# Fitting a nanobody to an anti-sigma factor antagonist

The surface this nanobody covers is a mostly helical patch on an anti-sigma factor antagonist from Bacillota. Leucine, isoleucine and valine make much of it hydrophobic, while serine, threonine and lysine add polar groups.

The target sequence is: MSLEVSKKYQEEQNVWIIKPVGEVDIYTSEEFKTLLVQSIEEKKSDLIVDGENLDYIDSTGLGVLISALKKAKEYEKSISIINIKPSIKKLFELTSLNKVFTIKE

The starting nanobody is: DVQLVESGGGLVQPGGSLRLSCAASGRINDDYVMGWFRQAPGKEREFIGAIILAIGHTYYALSEKGRFTISRDNSKNTLYLQMNSLRPEDTAVYYCAASTDVHFFPKRRAEYWGQGTLVTVSS

Predicted structure:
Amino acid sequence: MSLEVSKKYQEEQNVWIIKPVGEVDIYTSEEFKTLLVQSIEEKKSDLIVDGENLDYIDSTGLGVLISALKKAKEYEKSISIINIKPSIKKLFELTSLNKVFTIKE
Amino acid sequence: DVQLVESGGGLVQPGGSLRLSCAASGRINDDYVMGWFRQAPGKEREFIGAIILAIGHTYYALSEKGRFTISRDNSKNTLYLQMNSLRPEDTAVYYCAASTDVHFFPKRRAEYWGQGTLVTVSS
Repeated sequence: MSLEVSKKYQEEQNVWIIKPVGEVDIYTSEEFKTLLVQSIEEKKSDLIVDGENLDYIDSTGLGVLISALKKAKEYEKSISIINIKPSIKKLFELTSLNKVFTIKE
Repeated sequence: DVQLVESGGGLVQPGGSLRLSCAASGRINDDYVMGWFRQAPGKEREFIGAIILAIGHTYYALSEKGRFTISRDNSKNTLYLQMNSLRPEDTAVYYCAASTDVHFFPKRRAEYWGQGTLVTVSS
């Protein structure tokens, strides 16, 4: 149960690219939440979560993304999710959160 | 500590409409997910739909066919369930629920539950 996160700010689009590696669950979620929320606050930016190396996320991890989205909406910004496994995409679909987050394969 | 009180249940004819209310009090805030469940006689409790208060997002069970609508009164911490085109199989005790856990509730794992309000759909 480990999570490493790299992040890169793209000034041209005012967007953070966040690449989690590993698992977002009850053990890693608070650190991930802090990173996402602080990144948005720093630049008042959109956020892209690149799930290419995201092995696992559960309902606790969805809560982290919701908290980040609440913060982004304070600045009229949004969050996109890309490169996620079909099983993870299904988690968004069960709660219709795919209508709130922009989901791309 | 959160308290939930449902109201608005009763007897209604098939094809009719009914609006249920859930008044929330205590330490309820935008960190909560609120939702509606029902339990028909002899059946397991069934998820209907929920609202994520932090972002105002509503969603419904996959089996829900668009007859039920969840809304809220922001000024009163009140959650509503509007039920239209009611059928006898909608007869159940309807429960309001709340949780700070963003587990979206097909598994019936809310932290707080109301006592329920009975809806009977009968000709």

The structures and binding effects described here are computed estimates, and it would take experiments to confirm them. Each variant changes the parent sequence, meaning the best binder so far, and is compared with it. At the outset, the binder meets the target mainly through its CDR2 and CDR3 loops. Residues are numbered sequentially along each chain, not by an antibody scheme.

Variant 1. If isoleucine 55 is changed to tyrosine and phenylalanine 104 to leucine, predicted binding weakens sharply. In the parent, Ile55 of CDR2 rests against target Ile66, Leu69 and Lys70, while Phe104 of CDR3 has no consistent partner. The variant cannot be placed reliably on the target. Tyrosine may be too bulky here, but the effects of the two changes cannot be separated.

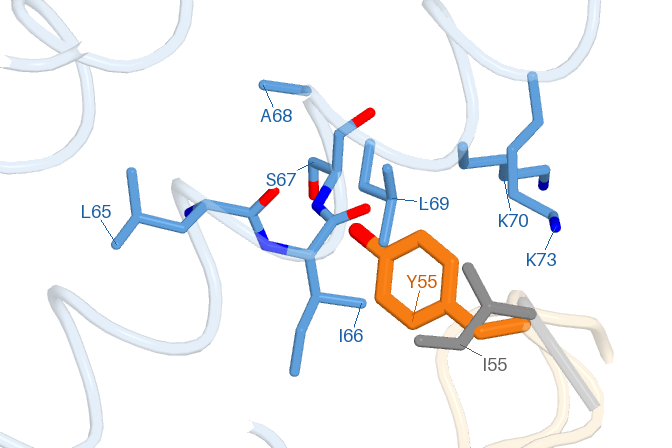
Isoleucine 55 to tyrosine, overlaid on the parent's pose near target Ile66, Leu69 and Lys70, with the old side chain gray, the new one orange and target residues blue. The close-ups each come from a single predicted structure, whose polar contacts are dashed; the description keeps to bonds found in a majority of the models.

Variant 2. Relative to the parent sequence, histidine 103 to phenylalanine leaves the modelled association about the same. This CDR3 histidine touches target Ser59, and phenylalanine also reaches Leu62, Leu91 and Thr95. The wider contact brings no clear advantage, so the parent stays.

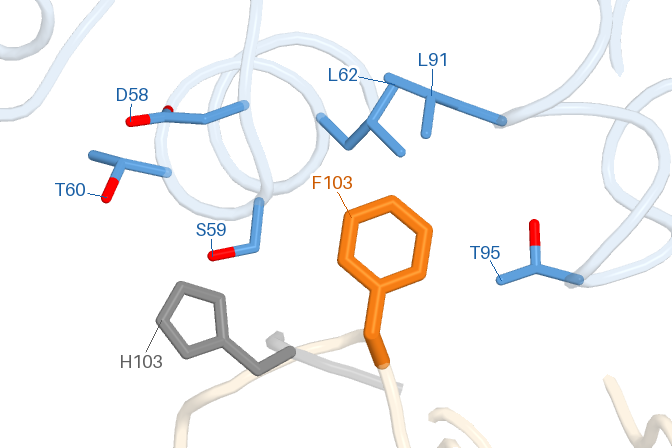
Histidine 103 to phenylalanine, beside target Ser59, Leu62, Leu91 and Thr95.

Variant 3. Histidine 57 to leucine, applied to CDR2, yields a much looser predicted binder. The histidine hydrogen bonds to the backbone of target Thr95 and Ser96 and lies against Ser96, Leu97 and Val100. Leucine's side chain cannot make those bonds, which may be why no dependable binding position emerges.

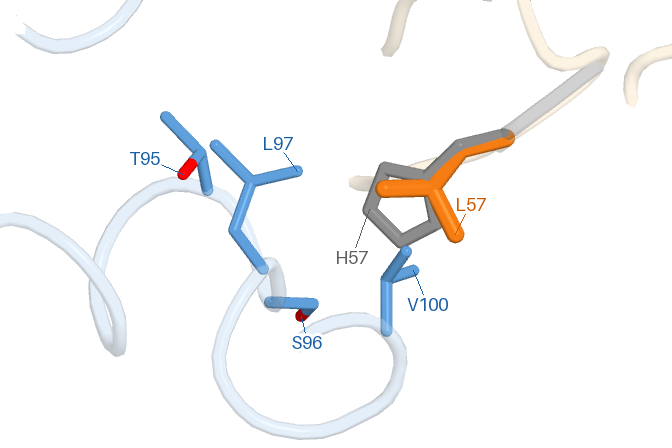
Histidine 57 to leucine, overlaid on the parent's pose near target Thr95, Ser96, Leu97 and Val100.

Variant 4. Histidine 57 to threonine is expected to weaken the complex greatly, and the binder's placement is again uncertain. Threonine can hydrogen bond, but it is probably too short to reach the target backbone as histidine does.

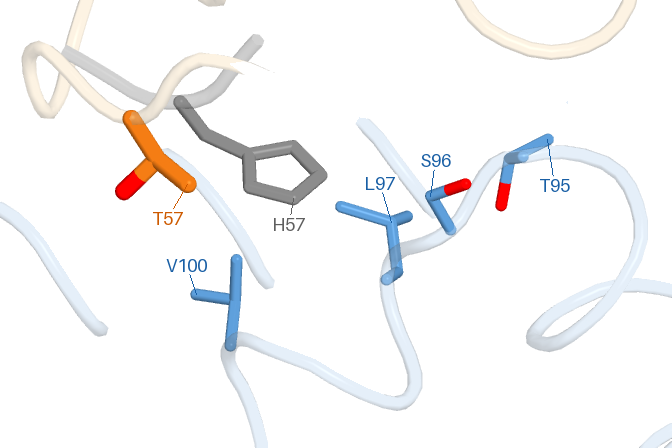
Histidine 57 to threonine, beside target Thr95, Ser96, Leu97 and Val100.

Variant 5. Following the change of isoleucine 55 to valine, the target is predicted to be bound less well. Valine still meets target Ile66, Leu69 and Lys70, and a backbone hydrogen bond to Lys73 appears. Being one carbon smaller, it may fill the same space less snugly.

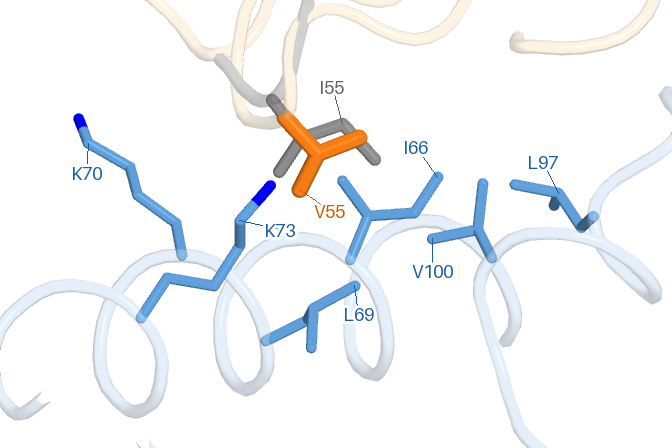
Isoleucine 55 to valine, beside target Ile66, Leu69, Lys70 and Lys73.

Variant 6. In the calculations, tyrosine 59 to leucine together with phenylalanine 104 to histidine is predicted to weaken binding severely. The parent's Tyr59, in CDR2, leans on target Thr95, whereas its Phe104 makes no lasting contact. With no trustworthy model of the new complex, the loss cannot be traced to either change.

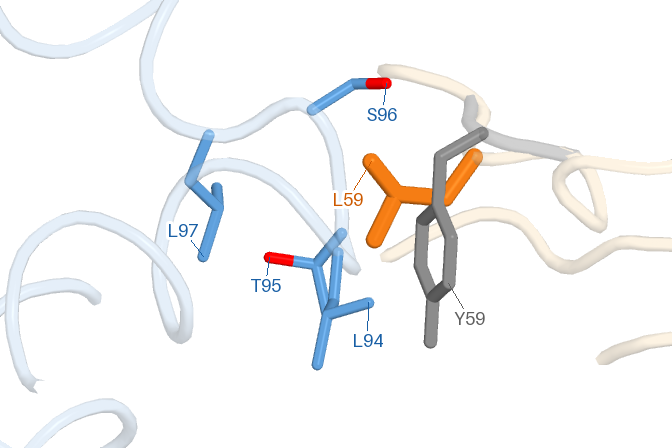
Tyrosine 59 to leucine, overlaid on the parent's pose near target Leu94, Thr95 and Ser96.

Variant 7. If phenylalanine 104 to isoleucine is introduced, predicted binding improves. Neither side chain holds a steady contact with the target, but the neighbouring binder residue, Phe105, now settles against target Leu94. The benefit may be indirect, with isoleucine helping the loop present that ring. This variant becomes the parent sequence.

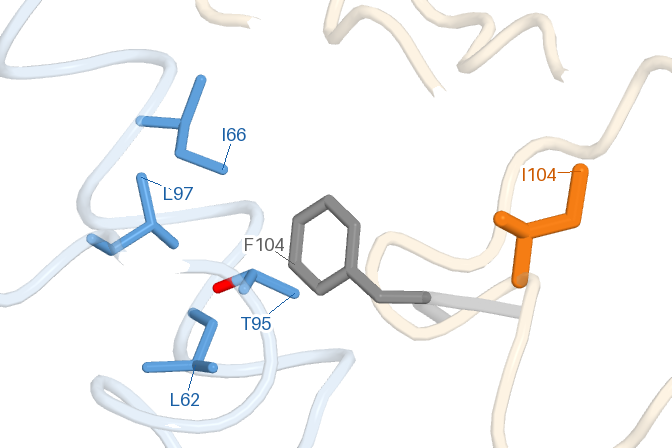
Phenylalanine 104 to isoleucine, with target Leu62, Ile66, Thr95 and Leu97.

Variant 8. Relative to the new parent, valine 102 to leucine with phenylalanine 105 to tyrosine greatly weakens the computed association. In CDR3, Leu102 gives up valine's contact with target Ile66 for one with Leu62 and a backbone hydrogen bond to Ser59. Binder Tyr105 stays on target Leu94. Either the longer side chain at 102 or a hydroxyl beside a hydrophobic surface could be costly.

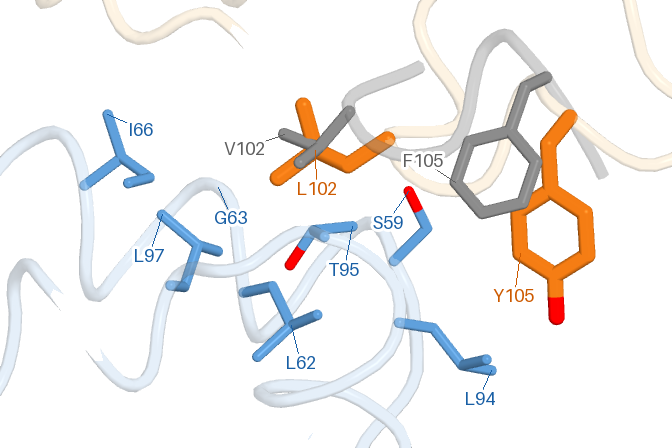
Valine 102 to leucine and phenylalanine 105 to tyrosine, with target Ser59, Leu62, Ile66 and Leu94.

Variant 9. Aspartate 101 to asparagine and valine 102 to isoleucine, applied together in CDR3, yield a far looser predicted binder. Position 101 loses its hydrogen bond to target Ser59, and position 102 moves from target Ile66 to Leu91. The whole binder shifts: its Asp30 loses a salt bridge to target Lys70, and its Ile52 leaves target Ile66 and Leu97. New contacts from binder Ile55 to target Gly63 and from binder His103 to the backbone of target Ile57 apparently do not compensate.

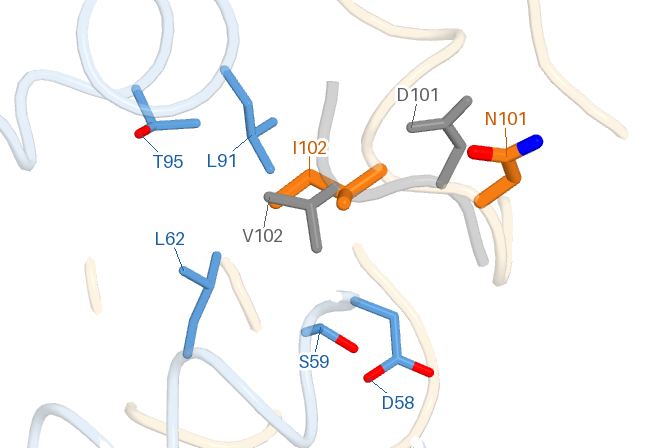
Aspartate 101 to asparagine and valine 102 to isoleucine, with the parent overlaid on the new pose near target Ser59, Leu62 and Leu91.

Variant 10. Proline 106 to aspartate is expected to strengthen the complex. Neither residue engages the target consistently, but nearby CDR3 contacts rearrange. Binder Val102 gains target Ser59, and binder Phe105 reaches target Thr95 as binder His103 leaves it. Removing proline's backbone constraint may let the loop sit more comfortably. The change is carried forward.

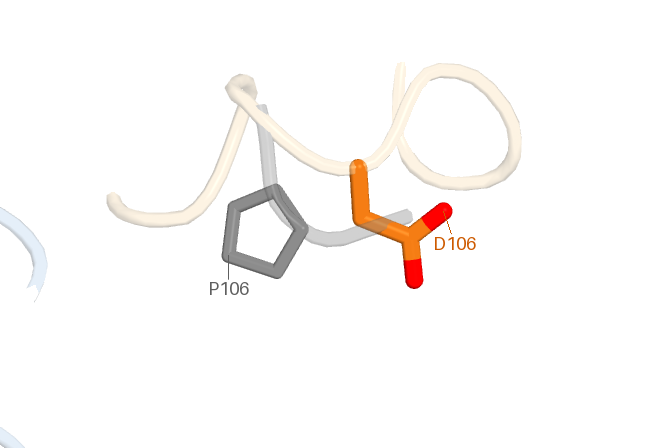
Proline 106 to aspartate, with no target residue close enough to be drawn.

Variant 11. Following tyrosine 59 to tryptophan, the target is predicted to be held less tightly. Both rings lie against target Thr95, so the contacts do not explain the difference. The larger ring finds no additional partner.

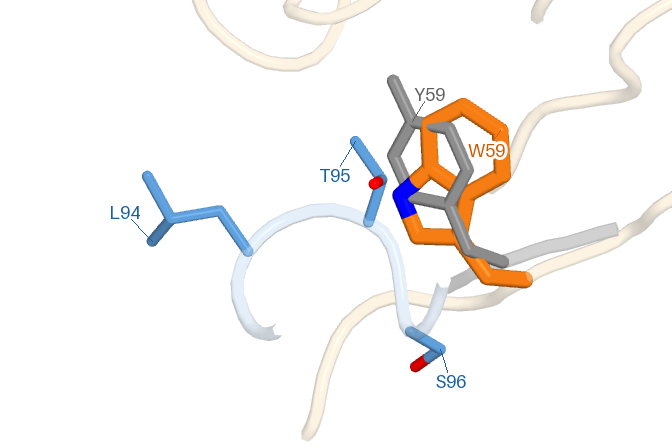
Tyrosine 59 to tryptophan, beside target Leu94, Thr95 and Ser96.

Variant 12. In the calculations, histidine 57 to valine is predicted to weaken binding drastically, and no well-defined complex results. Valine is short and nonpolar, so it presumably supplies neither histidine's reach nor its hydrogen bonds to target Thr95 and Ser96.

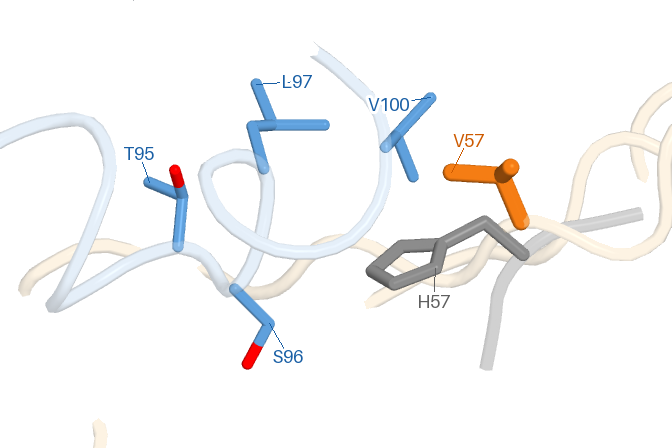
Histidine 57 to valine, beside target Thr95, Ser96, Leu97 and Val100.

Variant 13. If methionine 34 to leucine and histidine 103 to phenylalanine are introduced together, predicted binding improves. Position 34, in CDR1, has no regular target contact before or after. Binder Phe103 keeps histidine's contacts with target Ser59 and Leu62 and adds Leu91 and Thr95, a plausible setting for a nonpolar ring. Yet the same change was neutral in variant 2, so the gain could come from Leu34, from how Phe103 suits the altered CDR3, or from both. Both changes enter the parent sequence.

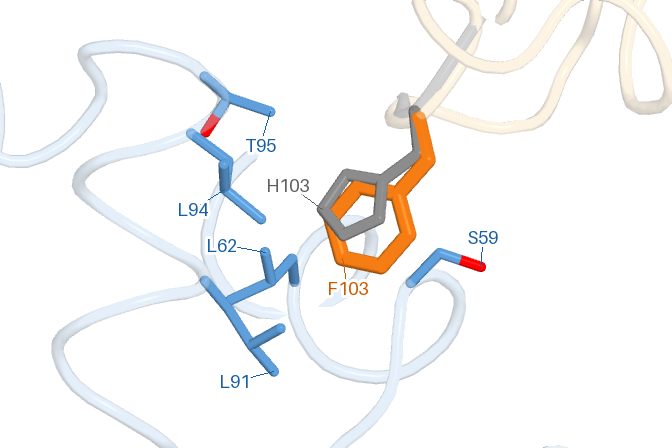
Histidine 103 to phenylalanine, beside target Ser59, Leu62, Leu91, Leu94 and Thr95.

Variant 14. Relative to this parent, aspartate 101 to threonine weakens the modelled association by a wide margin. Threonine still hydrogen bonds to target Ser59, and binder Val102 adds a backbone bond to that serine, but binder Arg109 loses its own. Aspartate's negative charge may help position the arginine. Asparagine in variant 9 also lacks that charge.

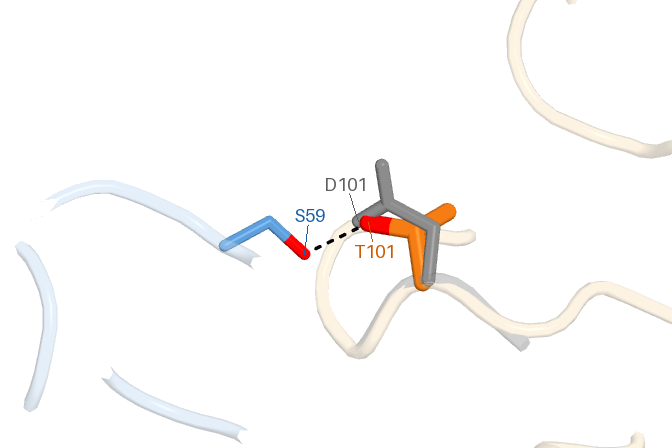
Aspartate 101 to threonine, beside target Ser59.

Variant 15. Phenylalanine 105 to lysine, applied to this binder, yields much weaker computed binding. The ring covers target Leu94 and Thr95, whereas lysine only grazes Leu94. A flexible, charged chain seems a poor substitute for a broad hydrophobic face.

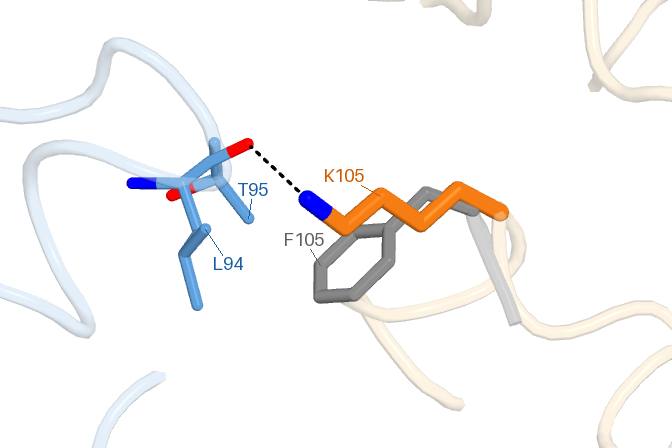
Phenylalanine 105 to lysine, beside target Leu94 and Thr95.

Variant 16. Isoleucine 52 to valine with tyrosine 59 to arginine, both in CDR2, is expected to weaken the complex greatly. Binder Val52 retains target Ile66, while binder Arg59 keeps target Thr95, adds Ser96 and hydrogen bonds to the Leu94 backbone. The cost may lie elsewhere. Binder His57 loses its bond to target Thr95 and its contact with Leu97, and binder Val102 trades target Ile66 for Thr95.

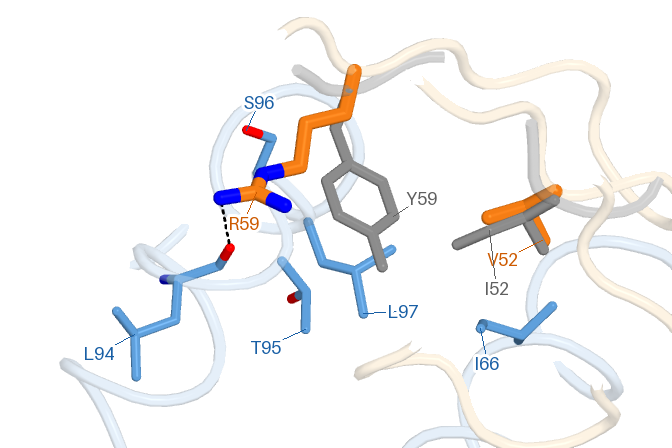
Isoleucine 52 to valine and tyrosine 59 to arginine, with target Ile66, Leu94, Thr95 and Ser96.

Variant 17. Following histidine 57 to threonine in the current parent, the target is predicted to be bound less well. The drop is milder than in variant 4, and this time the contacts can be seen. Threonine touches only target Val100, with both backbone hydrogen bonds gone, and binder Phe105 slips off target Thr95. This supports the idea that position 57 needs reach as well as polarity.

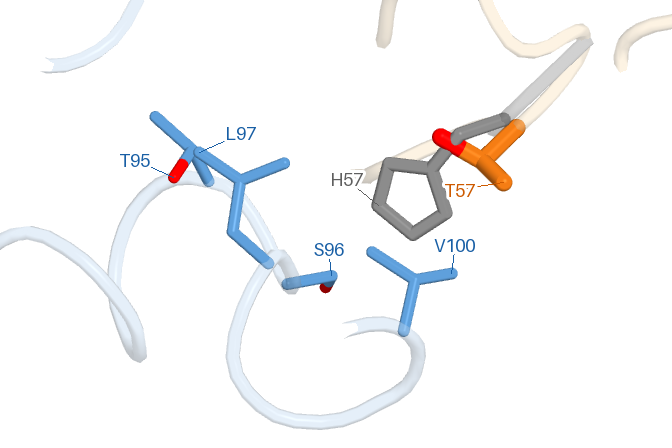
Histidine 57 to threonine, with target Thr95, Ser96, Leu97 and Val100.

Variant 18. In the calculations, isoleucine 55 to proline is predicted to weaken binding steeply. Proline merely brushes target Ile66 and loses Leu69 and Lys70. Binder Val102 also leaves target Leu62 and Ile66, although the binder's own Leu62 picks up target Leu94. Proline probably covers too little of the helix and may distort CDR2.

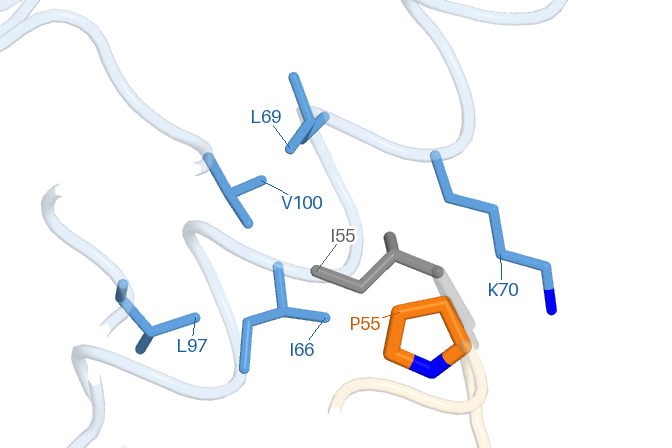
Isoleucine 55 to proline, beside target Ile66, Leu69 and Lys70.

Variant 19. If alanine 54 to glutamate and phenylalanine 103 to histidine are introduced, predicted binding weakens. In CDR2, alanine only skims target Ile66 and Lys70, while glutamate presses against both and hydrogen bonds to Ser67. However, binder Ile55 loses target Leu69, and position 103 loses target Thr95 while keeping Ser59, Leu62 and Leu91. Either loss might outweigh the added contacts.

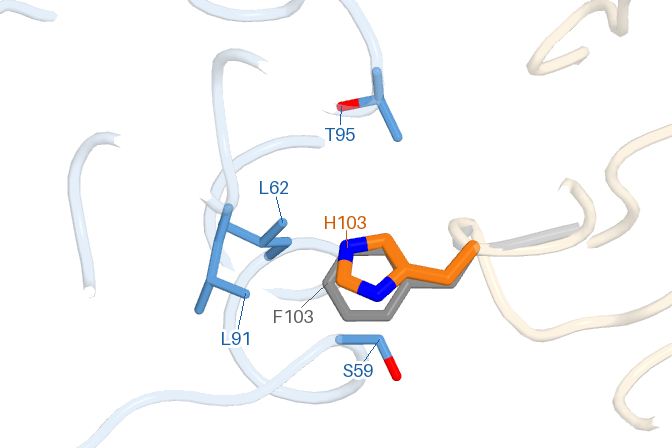
Phenylalanine 103 to histidine, beside target Ser59, Leu62, Leu91 and Thr95.

The best design overall is variant 13, which carries methionine 34 to leucine, histidine 103 to phenylalanine, phenylalanine 104 to isoleucine and proline 106 to aspartate. It is predicted to bind far better than the starting nanobody, and its interface is modelled with confidence.

Its sequence is: DVQLVESGGGLVQPGGSLRLSCAASGRINDDYVLGWFRQAPGKEREFIGAIILAIGHTYYALSEKGRFTISRDNSKNTLYLQMNSLRPEDTAVYYCAASTDVFIFDKRRAEYWGQGTLVTVSS

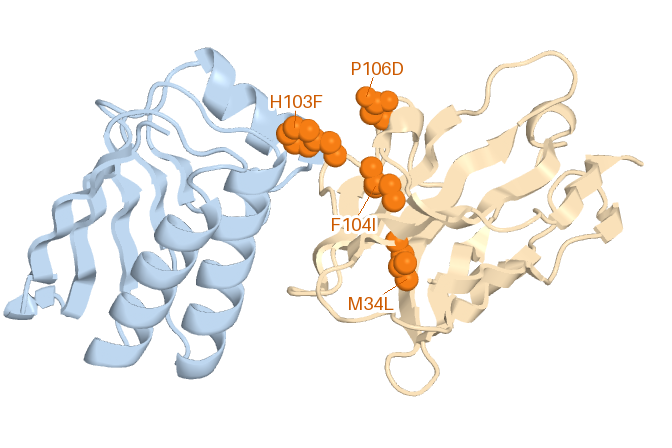
The whole final complex, with the target pale blue, the binder pale orange and the side chains that differ from the start as orange spheres.

For this target, the predictions favor closely fitted hydrophobic side chains supported by a few polar anchors. In CDR2, the clearest preferences are histidine at 57, bonding to the backbone of target Thr95 and Ser96, and isoleucine at 55, covering target Ile66, Leu69 and Lys70. Binder Ile52 and Tyr59 flank them, with tyrosine preferred over tryptophan. From CDR1, Asp30 adds a salt bridge to target Lys70.

In CDR3, the predictions favor aspartate at 101, which joins binder Arg109 in bonding to target Ser59, and phenylalanine at 105, over target Leu94 and Thr95. A compact valine at 102 and phenylalanine at 103 cover the surface around target Leu62, though the support for both comes from paired changes. Isoleucine at 104 and aspartate at 106 help without steady contacts of their own, probably by shaping the loop.

The predictions argue against short or nonpolar side chains at 57, smaller ones at 55, loss of the charge at 101 and lysine at 105. They also give little reason to chase an extra hydrogen bond when it comes at the expense of the existing hydrophobic fit.